# Fitting a nanobody to a bacterial peroxidase

How can a binder cover greasy helical side chains while accommodating the charged groups beside them? This site on an Actinomycetota peroxidase poses that problem, mixing methionine, leucine and isoleucine with arginine and aspartate. Every structure and outcome here is predicted by computation, not measured in an experiment.

Target: MKITAPISAHPPRRDSTMSTHDRPQFAGLGESRVGIRAVLQERPSKYMMLMSFAQEILREDSHLSAVDREVIAAYTSKLNGCEYCCGSHTEFATSLGASDTDRAMIESGVTDGHRLAALLAYVKKLTLTPSAISESDKQAVHAAGFSEEELKDAIAVCAAFNLFNRIVEGHGIAPHESYVQDAKMINTHGYDRRR

Starting nanobody: QVQLVESGGGVVQTGDSLMLSCTVSGHLGGSHVTGWFRQTPRKQREFVAAIYNSWDITIYGNSVKGRFTVSRDNAKNMVYLRMNSLKPEDTAVYFCAVMLFPGYPASSPSNYDYWGQGTQVTVSS

Predicted complex (target, then binder):
């Protein structure tokens, strides 16, 4: 089965709503700057192994459900202002059964009362000020009922998305209008799309 | 064990099209790259095209870019090389091969772990 190109109907339009359409242009990414596929197409030996890494972190065995990992991925992406990653991973989470409260949390960035709130607080600090992570941060996660293994798995997702947000934003990859087809492809074939 | 069998070779005329198939028997598991190479007598193998089973990313050698297309059919465990606008210089034995580690350059035959026996393509003027 062939991986279909994203069905984004047109390039982003510049408008007066403070949208960030002034993204860097790269010759090798030209007219096909749609999603991470453009980066993979241009430099597969550099980046294709990261799809195996994403598969391992987000879909293989973990102490966190795939939904929870996608929610953490989208939240990390929200913190970094990566519109592409935040939108796509919100849709991937939705496709896996994420609730309206999960989506509202990601959209607002407000974690108060969310079922993952303690993990998300750790993720926020790890994303914004990683050298400030302390033993008291770990203990707060445990006090909220999460195991050390759940925390380690959240750290892995957070680290992965700090990497991916930088790849996407650094290459000027613009958000799509819809991620439904991407979610179908990921759910059917995984992140490395080998299946 | 993994085995690769090419098919679809033959004799054609300049300007014709031809499609080669690579049938994979056995289970590869994991992310991998299937490449097409070609060889004429007394020359080294030349990279033709490759497809990553992850995301179906394709790459092409300079001499065939724009004329050849590589694709795959996961359900049939097959990889195809569609060759359009054939020229006499495309005459060669065509091999499919598999590289198990996709982090290596796909254009180097030394990075490939499994090879087919080859199929002859002859393009008459």
């Amino acid at each position: 089965m062939k991986i279909t190109a994203p069905i984004s109907a047109h390039p982003p339009r510049r408008d007066s709503t403070m949208s960030t359409h002034d993204r860097p242009q790269f010759a090798g990414l030209g007219e096909s700057r749609v999603g991470i596929r453009a980066v993979l197409q241009e430099r597969p030996s550099k980046y294709m192994m990261l799809m195996s890494f994403a598969q391992e972190i987000l879909r293989e065995d973990s102490h966190l459900s795939a939904v929870d990992r996608e929610v953490i991925a989208a939240y990390t992406s929200k913190l970094n202002g990566c519109e592409y990653c935040c939108g796509s991973h919100t849709e991937f989470a939705t496709s896996l059964g994420a609730s309206d409260t999960d989506r509202a949390m990601i959209e607002s960035g407000v974690t108060d009362g969310h079922r993952l709130a303690a993990l998300l607080a750790y993720v926020k600090k790890l994303t914004l000020t990683p050298s400030a992570i302390s033993e008291s941060d770990k203990q707060a996660v445990h006090a909220a009922g999460f195991s050390e293994e759940e925390l380690k798995d959240a750290i892995a997702v957070c680290a992965a998305f700090n990497l991916f947000n930088r790849i996407v934003e650094g290459h000027g990859i613009a958000p799509h209008e819809s991620y439904v087809q991407d979610a179908k492809m990921i759910n059917t074939h995984g992140y490395d799309r080998r299946r | 064990q993994v085995q690769l069998v090419e098919s679809g070779g033959g004799v054609v005329q300049t300007g014709d099209s031809l499609m080669l198939s690579c049938t994979v028997s056995g289970h590869l598991g994991g992310s991998h790259v299937t490449g097409w190479f070609r060889q004429t007598p007394r020359k080294q193998r030349e990279f033709v095209a490759a497809i990553y089973n992850s995301w179906d990313i394709t790459i092409y050698g300079n001499s065939v870019k724009g004329r050849f297309t590589v694709s795959r059919d996961n359900a049939k465990n097959m990889v195809y090389l569609r060759m359009n606008s054939l020229k006499p210089e495309d005459t060669a034995v065509y091999f499919c091969a598999v590289m198990l580690f996709p982090g290596y350059p796909a254009s180097s035959p030394s990075n490939y772990d499994y090879w087919g026996q080859g199929t002859q393509v002859t393009v008459s003027s």

Numbering runs sequentially along each chain, without an antibody scheme. Substitutions are always in the nanobody, and each candidate is compared with the working design, the best so far.

## Y52->F

Problem: Y52 in CDR2 rests against target P44 and M48. What does Y52->F do?

Solution: It is expected to hurt, and no reliable pose emerges. Phenylalanine keeps the ring, so the missing hydroxyl may matter.

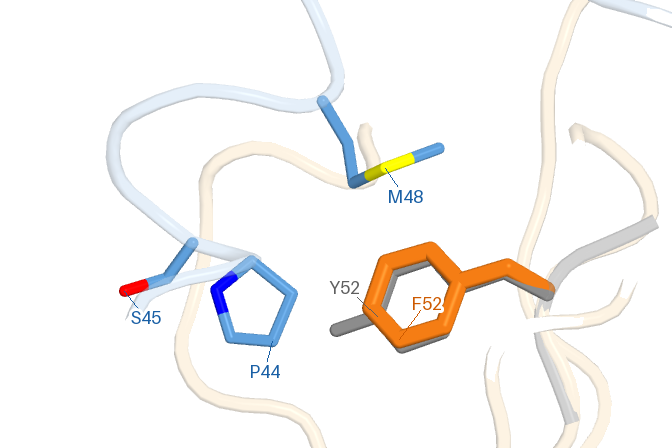
Y52->F near target P44, S45 and M48, with the old side chain gray, the new orange and the target's residues blue. Dashes in these pictures mark polar contacts in a single prediction; a bond that most other predictions lack is treated as absent in the text.

## F101->I and G103->Y

Problem: In CDR3, F101 has no steady partner and G103 grazes target S45 and M49. How do isoleucine and tyrosine, respectively, fare?

Solution: The candidate scores far below the working design, with its placement uncertain. Tyrosine may crowd a spot suited to glycine, but neither substitution is tested alone.

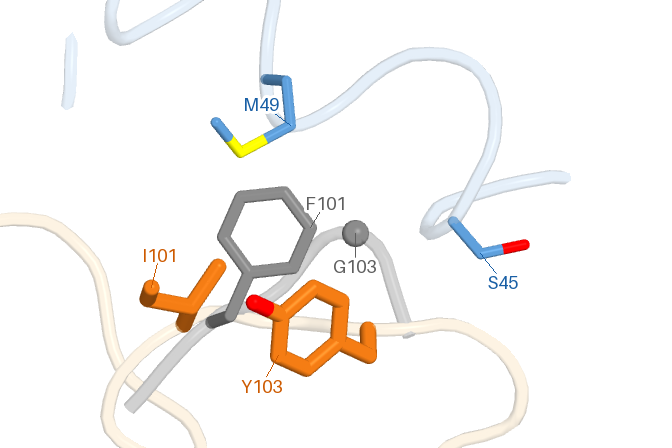
F101->I and G103->Y, overlaid on the earlier pose near target S45 and M49.

## Y52->L and P102->W

Problem: Y52 meets target P44 and M48, while P102 lies against target M49. What follows from leucine at 52 and tryptophan at 102?

Solution: The calculation strongly disfavors the pair and settles on no pose. Losing either tyrosine's shape or proline's rigidity could be responsible.

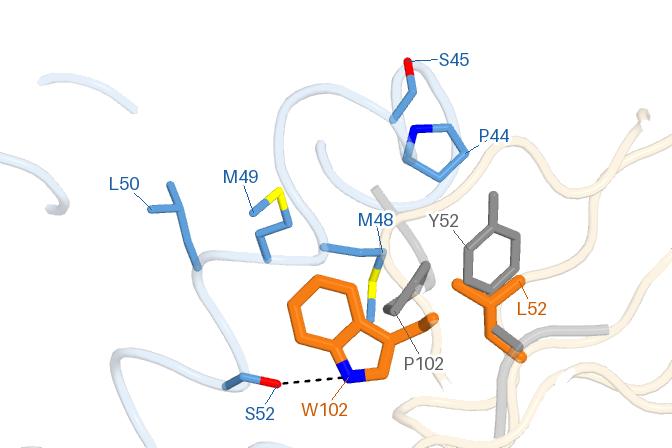
Y52->L and P102->W near target P44, M48 and M49.

## N53->T and P102->D

Problem: N53 brushes target D192, R193 and R194, and P102 touches target M49. Do threonine at 53 and aspartate at 102 suit these neighbors?

Solution: Together they are expected to hurt, leaving the pose unresolved. A charge against methionine is one plausible cost.

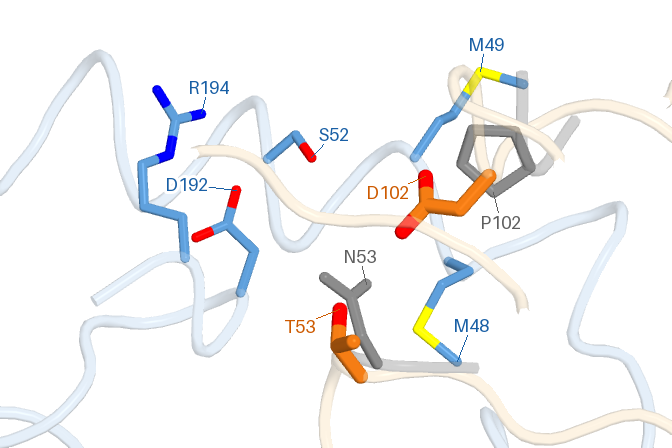
N53->T and P102->D near target M49, D192 and R194.

## W55->F and P105->D

Problem: W55 contacts target I36, R37, L40, M51, D192 and R193, and hydrogen-bonds to R37 and the Y191 backbone. P105 has no steady contact. What do W55->F and P105->D do?

Solution: This candidate scores far lower and lacks a dependable pose. Phenylalanine is smaller and has no ring NH to donate, though the aspartate may also contribute.

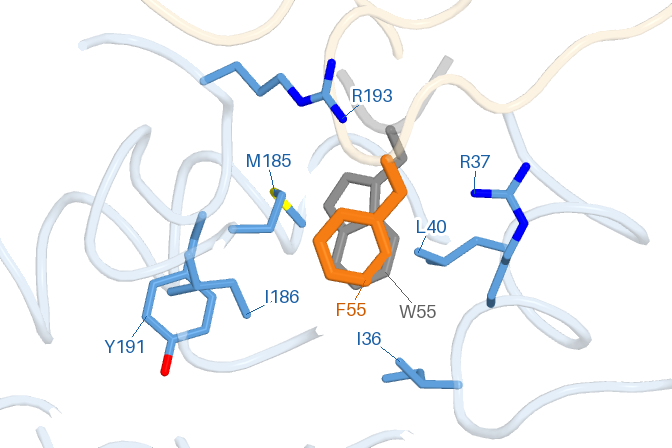
W55->F near target I36, R37, L40 and Y191.

## G30->E and G103->Q

Problem: G30 in CDR1 skims target R194, and G103 skims target S45 and M49. What happens with glutamate at 30 and glutamine at 103?

Solution: The pair is expected to hurt greatly, and its placement is unclear. Either glycine may permit a backbone shape that larger residues resist.

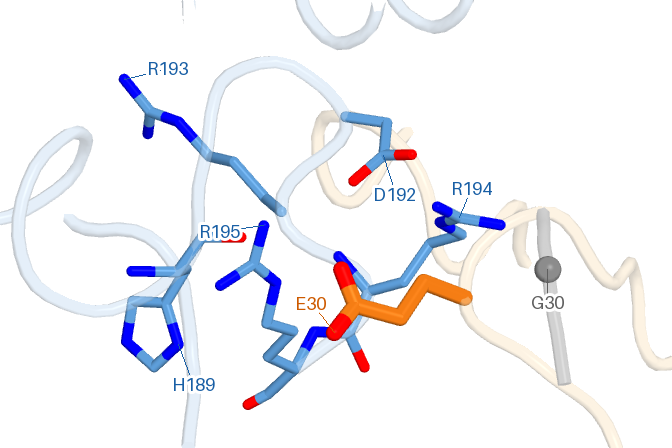
G30->E, overlaid on the earlier pose near target R193 and R194.

## G29->A and Y52->F

Problem: G29 lightly touches target R194, and Y52 sits on target P44 and M48. How does G29->A combine with Y52->F?

Solution: The combination is strongly disfavored by the calculation, with no trustworthy pose. Y52->F alone costs less, suggesting that alanine adds its own penalty.

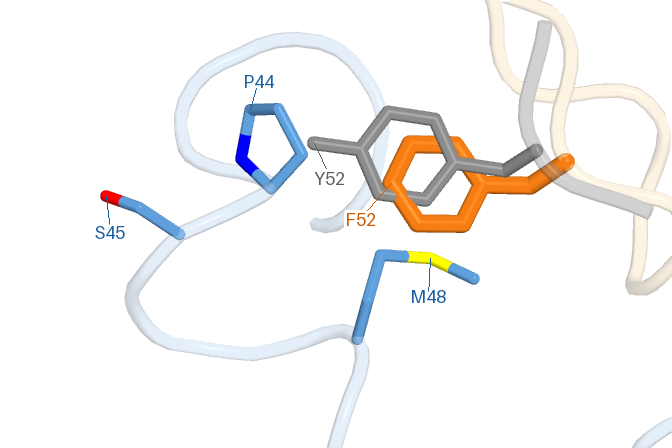
Y52->F near target P44, S45 and M48.

## W55->Y and G103->Q

Problem: W55 nestles among target I36, L40 and M51, while G103 grazes target S45 and M49. What about tyrosine at 55 and glutamine at 103?

Solution: They score far below the working design and give no settled pose. Tyrosine may not reproduce tryptophan's shape, but G103->Q also appears in another low-scoring candidate.

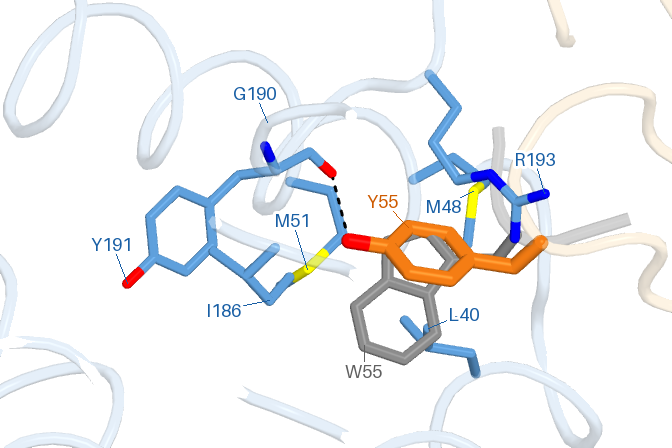
W55->Y near target L40, M51 and Y191.

## W55->M and Y104->L

Problem: W55 bonds to the target's Y191 backbone amid broad hydrophobic contact, and Y104 just reaches target S45. How do W55->M and Y104->L fare?

Solution: A large loss is predicted, without a reliable pose. Methionine may poorly replace a flat, hydrogen-bonding ring, although leucine's share is unknown.

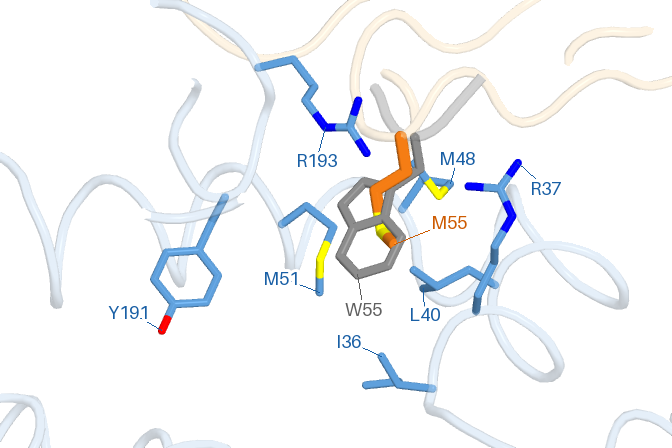
W55->M near target I36, L40, M51 and Y191.

## S31->G and Y104->N

Problem: S31 brushes target S52 and R194, and Y104 brushes target S45. What follows from glycine at 31 and asparagine at 104?

Solution: The calculation favors the pair, which enters the working design. G31 bonds backbone to backbone with target D192, while N104 still grazes S45. Binder N53 and S54 gain contact with target R193, and W55 trades R193 for M185. S54 loses target M48 and its bond to D192. The loops may settle better, but neither substitution can claim sole credit.

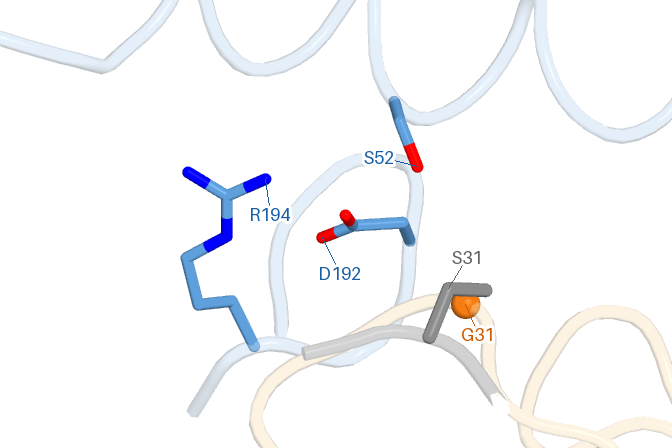
S31->G near target S52, D192 and R194.

## S54->N

Problem: S54 now lies against target D192 and R193. What does the larger asparagine do?

Solution: It is expected to hurt. N54 touches target M48 and D192, but the G31 bond to D192, the N53 contact with R193 and the W55 contact with M185 disappear. Extra bulk probably displaces its neighbors.

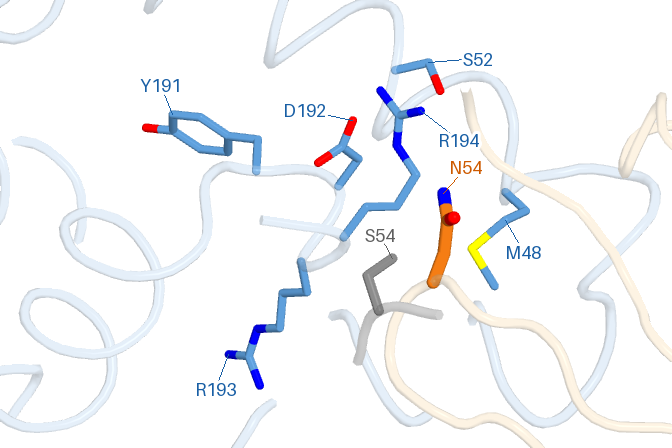
S54->N near target M48, D192 and R193.

## I57->M

Problem: I57 contacts target R37, L40, Q41, P44 and M48. How does methionine compare?

Solution: It scores far below isoleucine, and the pose becomes uncertain. Both are hydrophobic, so isoleucine's compact, branched shape probably matters.

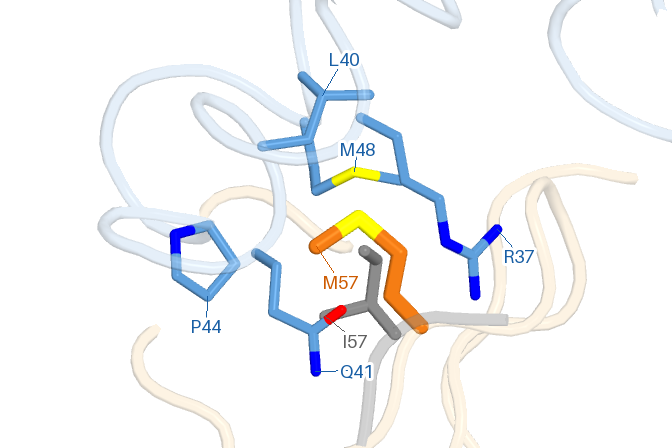
I57->M near target L40, Q41, P44 and M48.

## G31->M

Problem: G31 shares a backbone hydrogen bond with target D192. What does G31->M change?

Solution: The candidate scores about level, so G31 stays. M31 rests on target M48 and D192 without that bond, while N53 loses target R193 and P102 loses target M48. New packing may offset the losses.

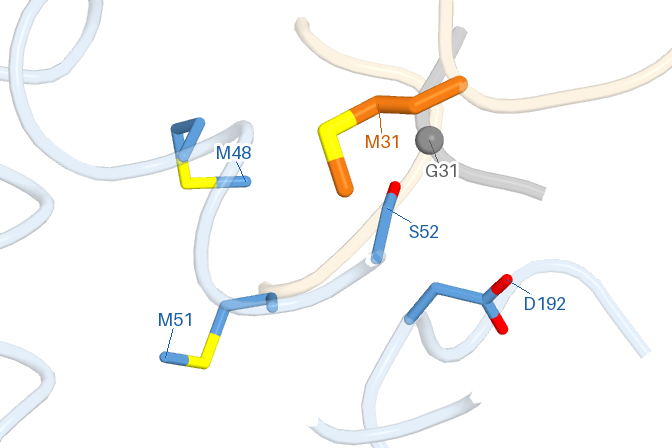
G31->M near target M48 and D192.

## D56->E and F101->G

Problem: The D56 backbone bonds to target R37, and F101 now touches target M49. How do glutamate at 56 and glycine at 101 fare?

Solution: They are expected to help, and both are carried forward. E56 forms salt bridges with target R33 and R37 and a backbone bond to R33. G101 has no steady contact, and N53 and S54 lose target R193. Glutamate's longer reach is a plausible reason, though it is not tested alone.

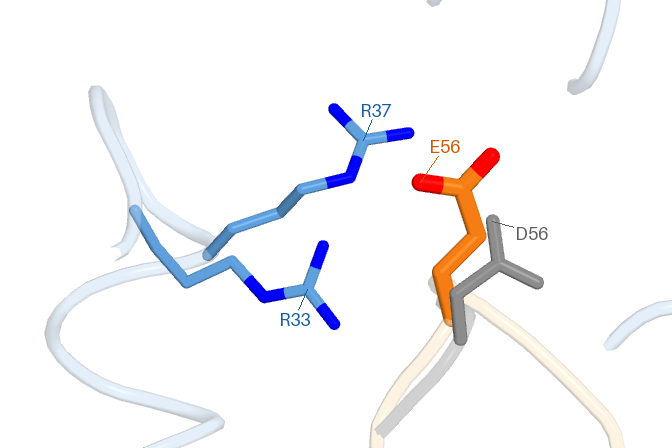
D56->E near target R33 and R37.

## G101->K

Problem: G101 has no steady target partner. What does lysine do here?

Solution: It scores above glycine and joins the working design. K101 only grazes target M49, and E56 loses its backbone bond to target R33. These contacts do not explain the gain.

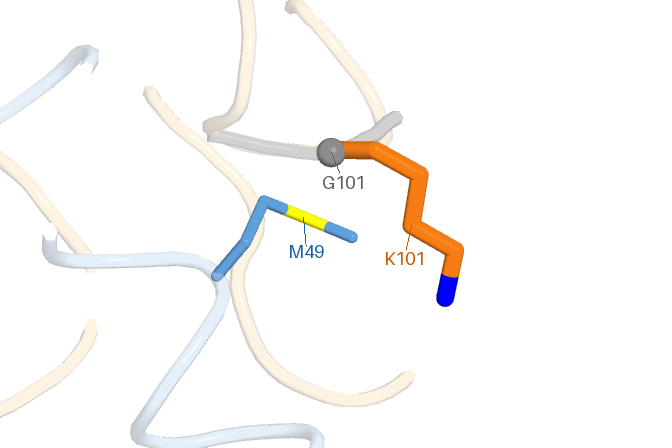
G101->K near target M49.

## E56->K and I57->W

Problem: The E56 backbone bonds to target R37, and I57 meets target L40, Q41 and P44. What do lysine at 56 and tryptophan at 57 do?

Solution: The calculation strongly disfavors them and finds no dependable pose. Lysine may repel the target's arginines, tryptophan may crowd the helix, or both.

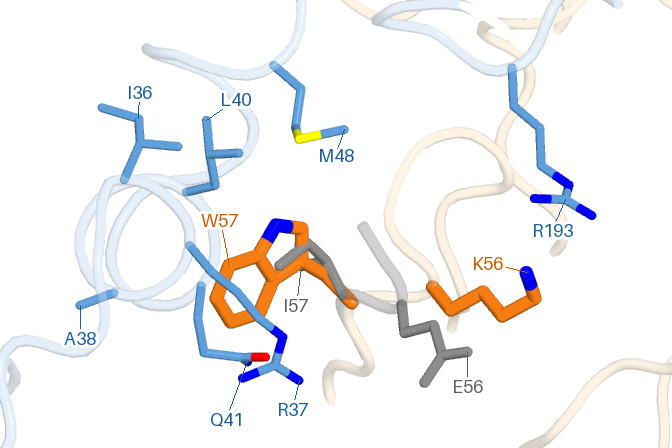
E56->K and I57->W, overlaid on the earlier pose near target R37, L40 and Q41.

## What this target wants

The best design carries S31->G, D56->E, F101->K and Y104->N. It scores far above the start, with a confidently predicted interface.

Final nanobody: QVQLVESGGGVVQTGDSLMLSCTVSGHLGGGHVTGWFRQTPRKQREFVAAIYNSWEITIYGNSVKGRFTVSRDNAKNMVYLRMNSLKPEDTAVYFCAVMLKPGNPASSPSNYDYWGQGTQVTVSS

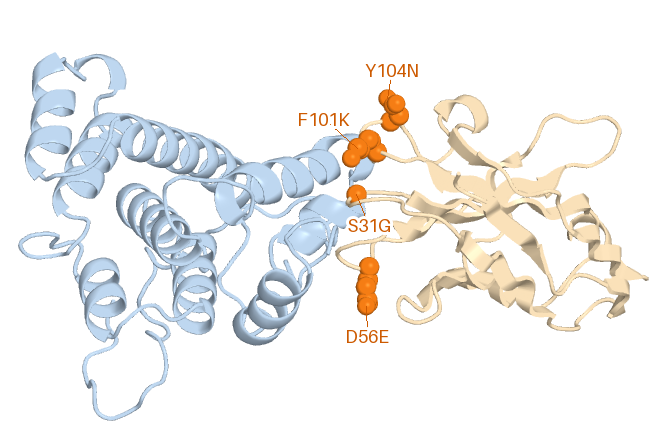
The final complex, with the target pale blue, the binder pale orange and side chains differing from the start as orange spheres.

The predictions favor an interface carried by CDR2. Tryptophan at 55 covers target I36, L40, M51, M185 and I186 and bonds to the Y191 backbone. Branched isoleucine at 57 fits target L40, Q41 and P44, while tyrosine at 52 and CDR3's proline at 102 cover P44, M48 and M49 between them.

Polar contacts frame this patch. Binder G31 and N53 bond to the target's D192 backbone, with small S54 alongside. The backbones of binder residues 55 and 56 bond to target R37, and that of T58 to target Q41. Glutamate appears to suit 56, though its salt bridges are absent from the final model. Lysine is preferred to glycine at 101, and 31 tolerates methionine.

The predictions argue against removing the hydroxyl at 52, enlarging 54 or exchanging I57 for methionine. On weaker evidence from paired substitutions, they also discourage placing lysine at 56 or replacing W55, P102 or the glycines at 29, 30 and 103.